# A three-helix minibinder against SixA

A proline, followed directly by a glycine, marks a stretch of loop on the phosphohistidine phosphatase SixA from Verrucomicrobiales. That loop and its surroundings were the site for a 63-residue minibinder.

Target sequence: MELILLRHGKAEDTHPQGDPPRALVDKGRKQARRAAKLLTRANFLPDIVLTSPLVRARQTAEEFCETAGLPGAVIQGWLACGMNPEQAMVELATFKDFKRVAIVGHEPDFSELIQSLIGTTSNNVEVKKGALACLQVNPPGSKGRLLFLIPPKLTECCGPEK

Starting binder: DDLIEIFEKFLNNPGFSDNYRKFLEKLIKMLKNGSGEDNEKVKRIARKFIKILMKQLKEREEQ

Structure prediction before any mutation:
């Protein structure tokens, strides 16, 4: 399985009703669209997109799928903030028949998952908002190979601004 | 048509989450409106997703 990690785009710093309803700002929506355009141009679109239930992640997934012409994302509760790397790999085994799976989620969850899969210590991997990573994995196995990690700044050249 | 009929059967199953149902409804819509090469890609995705749903349904019945 080729596992794509998309960290949600830039969101509101705060919200009157707390963390869960914090929504994407315009910059965050643009980051999601650029990620989709990059993967479209590279012929590297996922077969299915899974997303955290948090608003900012769902909005990132929606912008990504709409721009890429994909059916949409499937909400997975295990992708919420505080994702456990071992549980994530068990849950991803459900989707093993897909060649390429994208997940939309949060930090530090994604850097922790990457570091666990490639066998490195904490603080060696940085996943910025709107960044793309891809790993070769074999769920529910605990080992993987990092194929790429692309910060959002590098995706800015891949489409018109909106 | 056979894919759409199978999917409609899954939609009537109360054991599936709303997020799976929403994704499946979008796949059905794309199958009905699609043409040519894009329709074949949607069919491949749909067949894989059916396998997931059937496996999850069987696992729940064995509990």
């Amino acid at each position: 399985m080729e596992l794509i990690l998309l960290r949600h785009g830039k969101a509101e710093d705060t919200h009157p009703q707390g963390d869960p309803p914090r929504a994407l700002v315009d910059k965050g929506r643009k980051q999601a669209r650029r990620a989709a355009k990059l993967l479209t141009r590279a012929n590297f679109l996922p077969d299915i997109v899974l997303t955290s239930p948090l608003v900012r992640a769902r909005q990132t997934a929606e912008e990504f799928c709409e721009t890429a012409g994909l059916p949409g994302a499937v909400i997975q509760g295990w992708l919420a903030c505080g994702m456990n790397p071992e549980q994530a790999m068990v849950e991803l085994a459900t989707f093993k028949d897909f060649k390429r799976v994208a997940i939309v989620g949060h930090e530090p969850d994604f850097s922790e998952l990457i570091q666990s899969l490639i066998g490195t210590t904490s603080n060696n991997v940085e996943v910025k908002k709107g960044a793309l990573a891809c790993l070769q994995v074999n769920p529910p196995g605990s080992k993987g190979r990092l194929l790429f990690l692309i910060p959002p700044k590098l995706t800015e050249c891949c489409g018109p601004e909106k | 048509d056979d894919l759409i009929e199978i999917f409609e059967k899954f939609l009537n199953n109360p054991g599936f989450s709303d997020n799976y149902r929403k994704f499946l409804e979008k796949l059905i819509k794309m199958l009905k409106n699609g043409s040519g090469e894009d329709n074949e890609k949607v069919k491949r995705i749909a067949r894989k997703f059916i396998k997931i749903l059937m496996k999850q349904l069987k696992e729940r019945e064995e509990q």

All structures and effects on binding described here came from computation rather than experiment. Each candidate was compared with the baseline, the best design up to that point, and its mutations were kept only if it became the new baseline. Mutations always refer to the binder, and SixA residues are marked "target".

## Binder positions 19 and 48

The starting binder had no reliable pose, so its residues had no assignable contacts. The first candidate combined N19W in helix 2 with K48R in helix 3. Predicted binding was weaker. The pose remained uncertain, leaving no contacts to explain the loss.

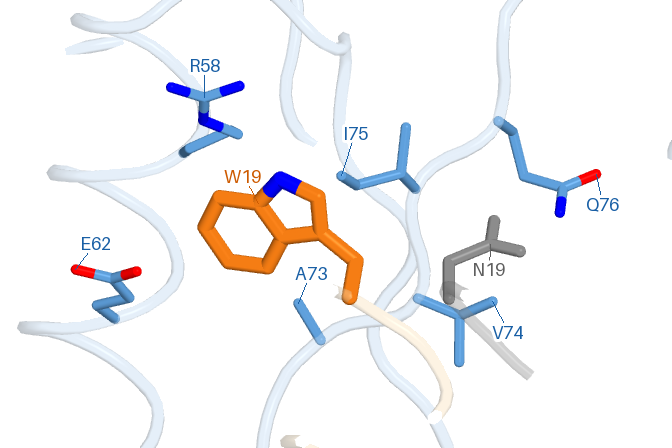
N19W near target V74, I75 and Q76, with the old side chain in gray, the new one in orange and target residues in blue. Dashes in these pictures mark polar contacts in a single prediction; a bond that most other predictions lack is treated as absent in the text.

Three conservative mutations in helix 3, K48R, I52V and Q56N, were made on the same unplaced binder. Predicted binding was essentially unchanged, and again no clear pose emerged.

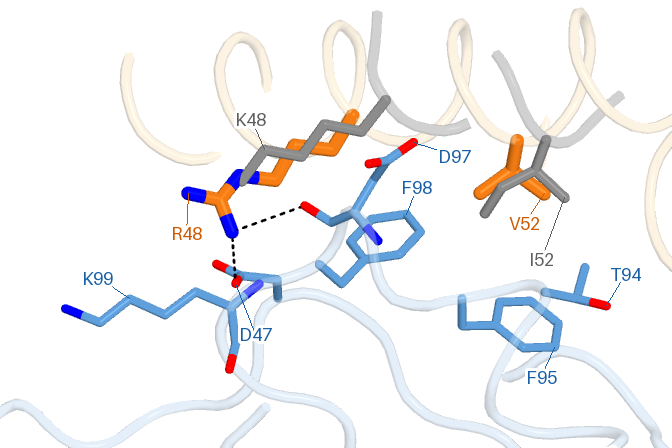
K48R and I52V near target T94, F95, D97 and F98.

N19D and D38R put an acid in helix 2 and reversed a charge in helix 3, at positions with no known partners. The modelled interface improved, and this candidate became the baseline. The binder now had a defined pose, with D19 against target I75 and R38 making no consistent contact. The altered charges may have favored one orientation, but neither mutation could be credited alone.

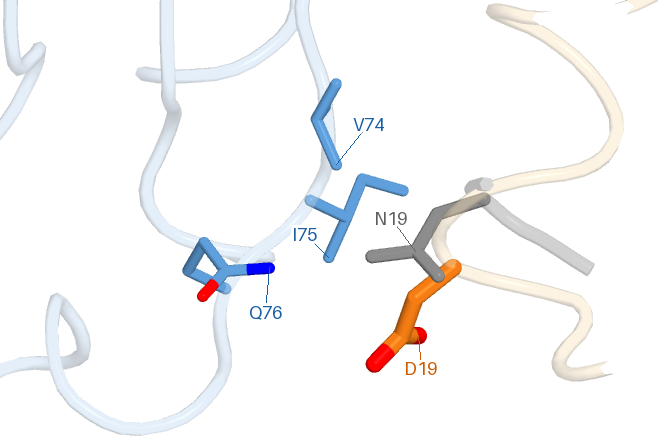
N19D beside target V74, I75 and Q76.

## The surface around target I48, P71 and V74

Y20V and F49L shrank two aromatics: binder Y20 had rested on target V74, and binder F49 (helix 3) on target I48. Predicted binding was much weaker. The pose became uncertain, perhaps because the smaller side chains could not fill the space over these hydrophobic residues.

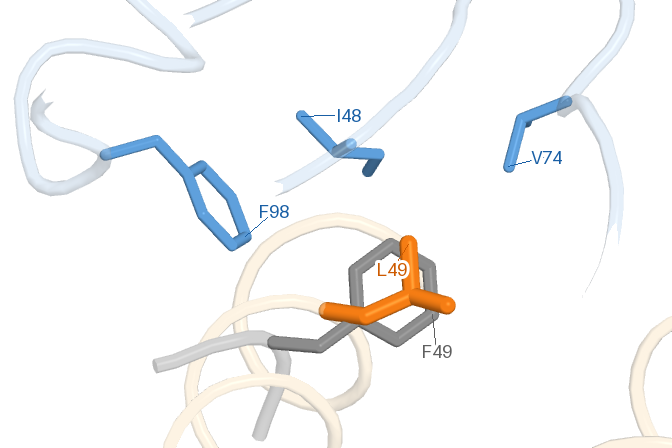
F49L near target I48, V74 and F98.

The next candidate carried F23D and L27I, both in helix 2. Binder F23 had covered target I48, P71, G72 and V74, while binder L27 lay on target P71. The modelled interface deteriorated sharply, and no dependable pose remained. Putting a carboxylate on a largely nonpolar patch was the likelier cause, though the branched isoleucine may have contributed.

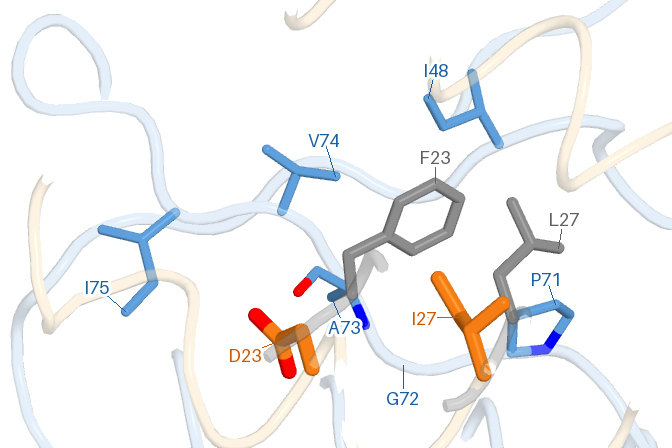
F23D and L27I facing target I48, P71, G72 and V74.

M30L, K48Y and I52L spanned both helices. Binder M30 had touched target L70 and P71. Binder K48 had lain along target D97 and F98, hydrogen bonding to the D97 backbone, and binder I52 had met target T94, F95 and F98. Predicted binding was far weaker. The binder could no longer be placed with confidence, possibly because a rigid tyrosine could not reproduce the lysine's hydrogen bond.

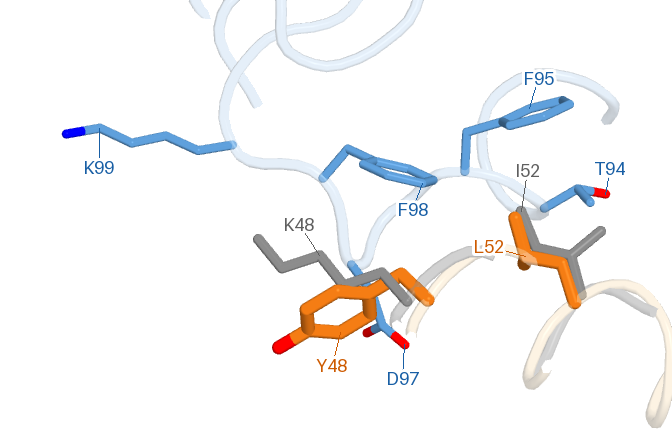
K48Y and I52L, laid onto the baseline pose, near target T94, F95, D97 and F98.

Y20D and K26W replaced the tyrosine on target V74 and a helix 2 lysine on target P71. The modelled interface deteriorated badly and lost its defined pose. Aspartate offers a valine little nonpolar surface, and tryptophan may have been too bulky beside the loop.

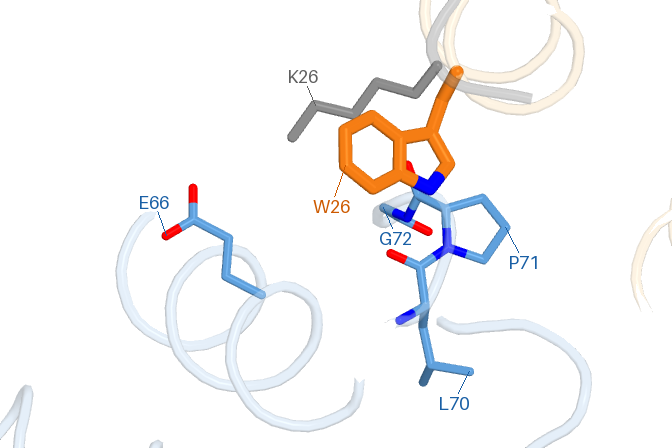
K26W, laid onto the baseline pose, near target L70, P71 and G72.

## The backbone of target D47 and the binder's periphery

M30S, K41R and I45T came together. Binder M30 had contacted target L70 and P71, binder I45 had leaned on target D47, and binder K41, also in helix 3, had no stable partner. Predicted binding was stronger, and all three entered the baseline.

Binder T45 hydrogen bonded to the target D47 backbone and touched target F98. Binder S30 stayed on target P71, while binder R41 grazed target N43, L45, P46, D47 and L70. Binder K26 traded its contact with target P71 for a hydrogen bond to the target A73 backbone, and binder F49 left target I48. Loops often leave backbone groups exposed, so the two new hydrogen bonds were a plausible source of the shared gain.

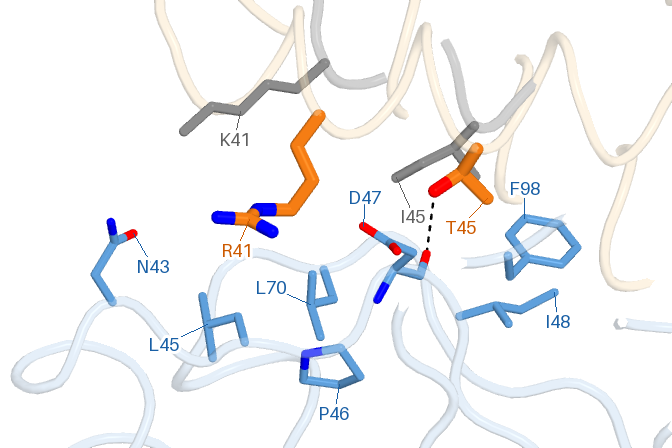
I45T and K41R near target L45, P46, D47 and F98.

D2M in helix 1 and N39R in helix 3 changed residues that had no steady hold on the target. The modelled interface improved, making this the baseline. Neither new side chain engaged the target, so the contacts did not explain the gain.

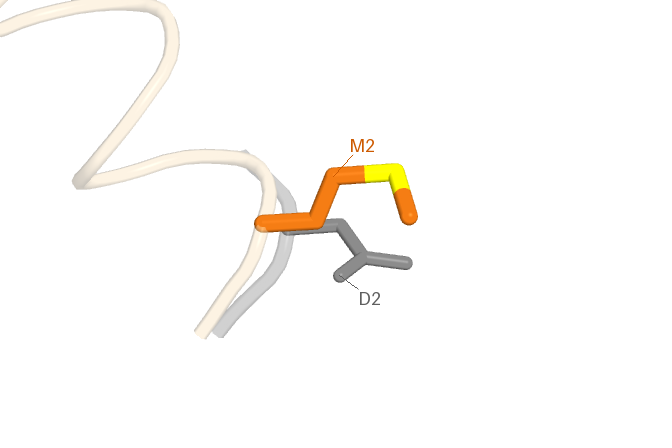
D2M, with no target residue close enough to be drawn.

## Target D97 and the G72–V74 stretch

R38Y and K48E followed. Binder R38 by then rested on target G69, and binder K48 still lay on target D97 and F98 with its backbone hydrogen bond. Predicted binding was weaker. Y38 kept the contact with target G69, and E48 that with target F98, but the hydrogen bond was gone. The glutamate also sat close to target D97, suggesting repulsion between the two acids.

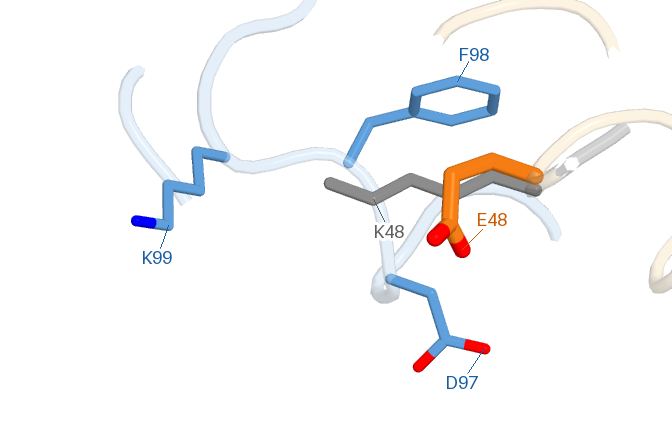
K48E beside target D97, F98 and K99.

Y20F, K26D and R38A altered a tyrosine touching target V74 and F95, the lysine bonded to the target A73 backbone, and the arginine on target G69. The modelled interface deteriorated greatly. F20 retained only target V74, D26 merely brushed target P71 and G72, and A38 had no lasting contact. Binder F23 also lost target A73. Aspartate cannot donate a hydrogen bond as lysine does, which probably mattered, but several contacts went at once.

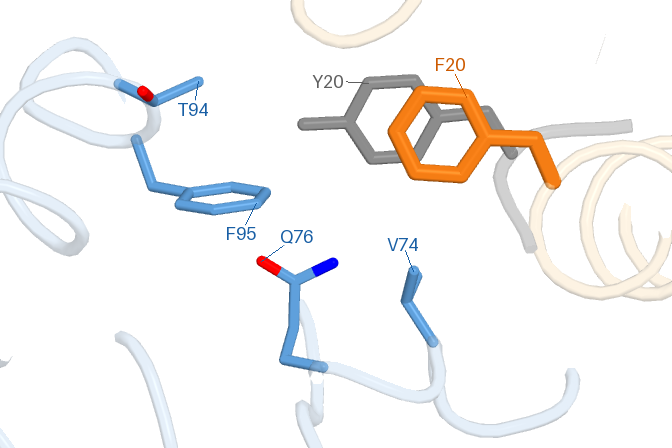
Y20F near target V74, Q76, T94 and F95.

D19L and F23T changed the aspartate on target I75 and the ring now covering target I48, G72, A73 and V74. Predicted binding was much weaker, with no credible pose. Threonine was probably too small to span that patch, and the leucine's share could not be separated.

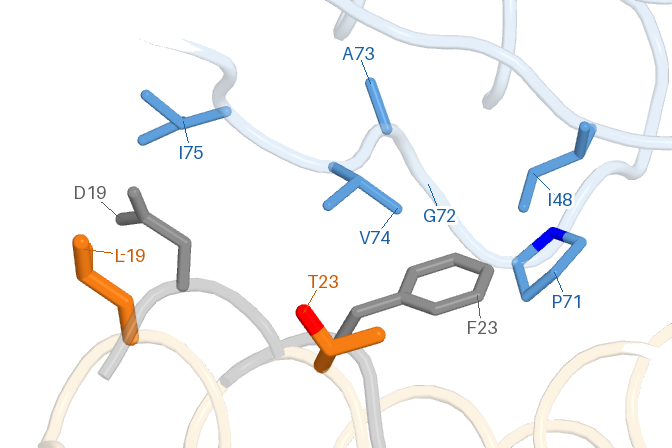
F23T and D19L, laid onto the baseline pose, near target I48, G72, A73, V74 and I75.

F23L, K26E and K48R replaced that same ring and the two lysines bonded to the backbone at target A73 and D97. The modelled interface deteriorated severely. L23 touched target I48, V74 and F98 but no longer G72 or A73, and E26 simply lay against target G72. R48 formed a salt bridge with target D47 while approaching the like-charged target K99. Binder I52 gained target F98 and lost T94. The salt bridge apparently could not make up for both lysine hydrogen bonds and the ring's coverage.

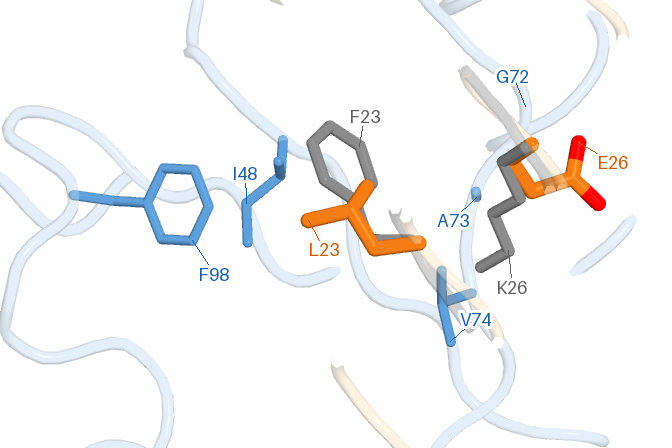
F23L and K26E near target I48, G72, A73, V74 and F98, with the old binder laid onto the new pose.

## Outlying binder positions and the interface rim

F7I in helix 1 and L53V in helix 3 trimmed two hydrophobic residues, neither in regular contact with the target. Predicted binding was much stronger, and the pair joined the baseline. The new side chains also stayed off the target, but binder V42 now packed against target P71 and binder F49 returned to target I48. Repacking within the bundle may have seated helix 3 more closely.

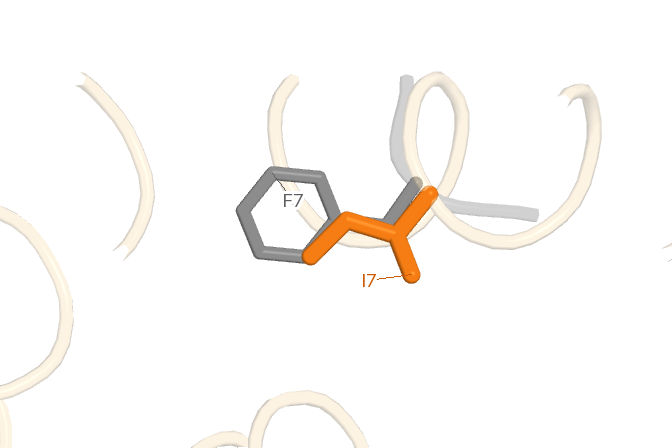
F7I, with no target residue within drawing distance.

D18P and E25H altered two helix 2 residues without stable target partners. Predicted binding stayed about level. Neither replacement gained a partner, consistent with both positions lying outside the interface.

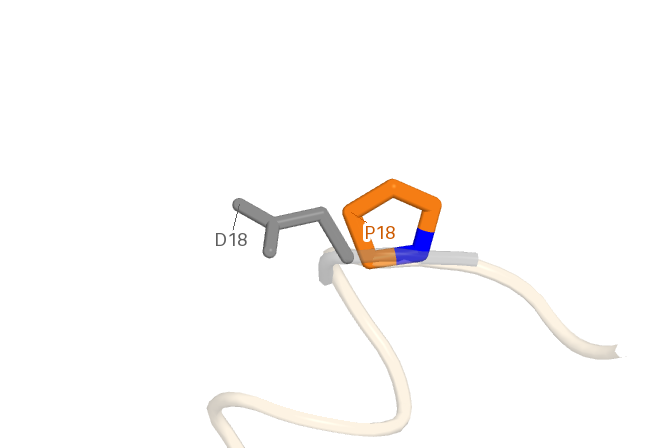
D18P, with no target residue near enough to show.

K9E reversed a helix 1 charge that had no steady target contact, and Y20N replaced the ring on target V74. The modelled interface deteriorated. E9 remained unengaged, N20 only skimmed target V74, and binder F49 lost target I48. The short, polar asparagine was probably a poor cover for the valine.

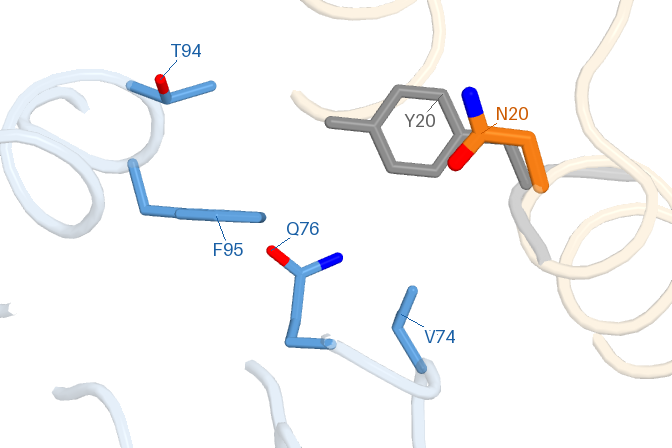
Y20N near target V74, Q76, T94 and F95.

K9E was then paired with V42A, which shortened the valine on target P71. The modelled interface held roughly steady. E9 again made no steady contact, and A42 kept only a light touch on the proline, so that packing seemed dispensable. The result also pointed to Y20N as the cause of the preceding loss.

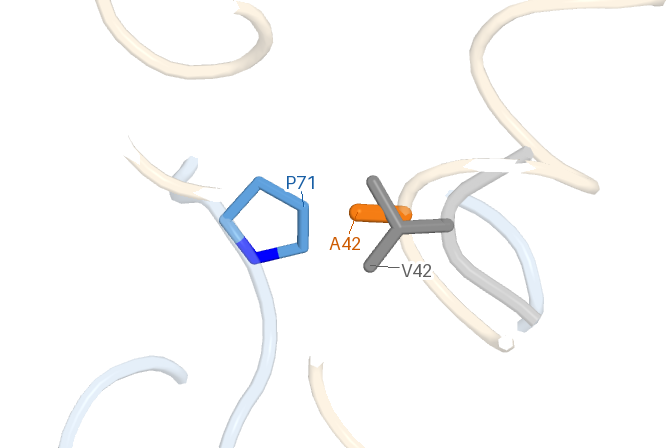
V42A beside target P71.

D19R, R41N and V42K replaced the aspartate on target I75, an arginine that by then formed a salt bridge with target D47, and the valine on target P71. Predicted binding was far weaker, and the pose became unreliable. Losing the salt bridge, reversing the charge at binder position 19 and placing a lysine by the proline could each have contributed.

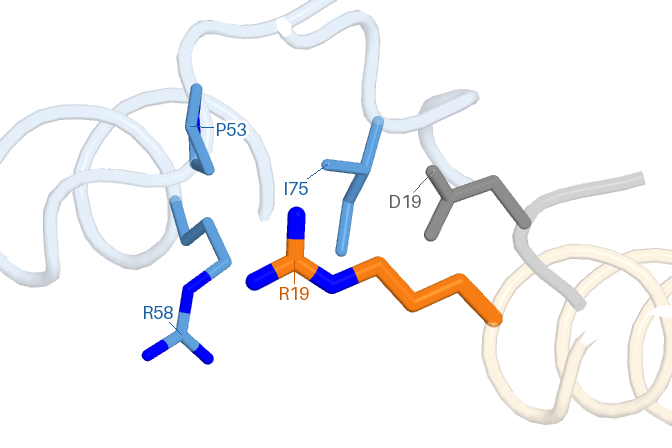
D19R, laid onto the baseline pose, near target P53, R58 and I75.

## The complex as a whole

The best design was the baseline reached with F7I and L53V, which also carried D2M, N19D, M30S, D38R, N39R, K41R and I45T. Its modelled interface was confidently placed, and predicted binding was far stronger than at the start.

Final binder: DMLIEIIEKFLNNPGFSDDYRKFLEKLIKSLKNGSGERRERVKRTARKFIKIVMKQLKEREEQ

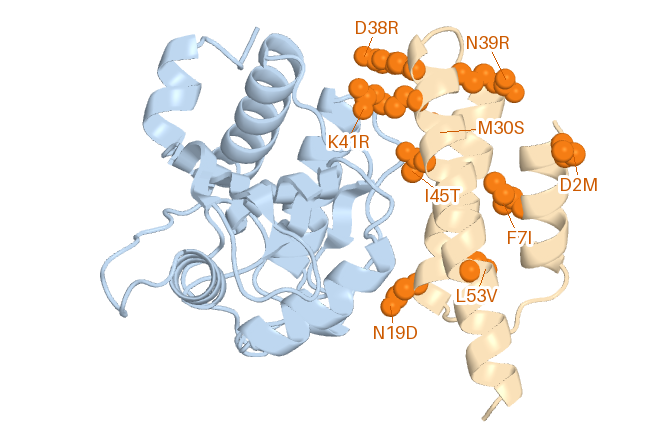
The final complex, with the target in pale blue, the binder in pale orange and side chains that differ from the start as orange spheres.

## What the target wants from a binder

The predictions favored nonpolar cover for the target loop and its neighbors, although mutations were always tested in groups. Binder F23 spanned target I48, G72, A73 and V74, with binder Y20 also on V74 and binder F49 on I48. Binder L27, S30 and V42 met target P71, and binder I52 lay on target T94 and F95. Aromatics at binder positions 20 and 23 looked especially useful, since every smaller replacement came with weaker predicted binding, whereas position 42 tolerated alanine.

Around this core, the models favored hydrogen bonds to the target backbone: binder K26 to A73, binder T45 to D47 and binder K48 to D97. Binder R41 added a salt bridge to target D47, while binder D19 on target I75 and binder R38 on target G69 completed the rim.

The predictions argued against acids at binder positions 20, 23, 26 and 48, bulky rings in place of the two lysines, and larger replacements for binder D19. They also favored I7 and V53 together, a pair that seemed to shape the interface without touching the target.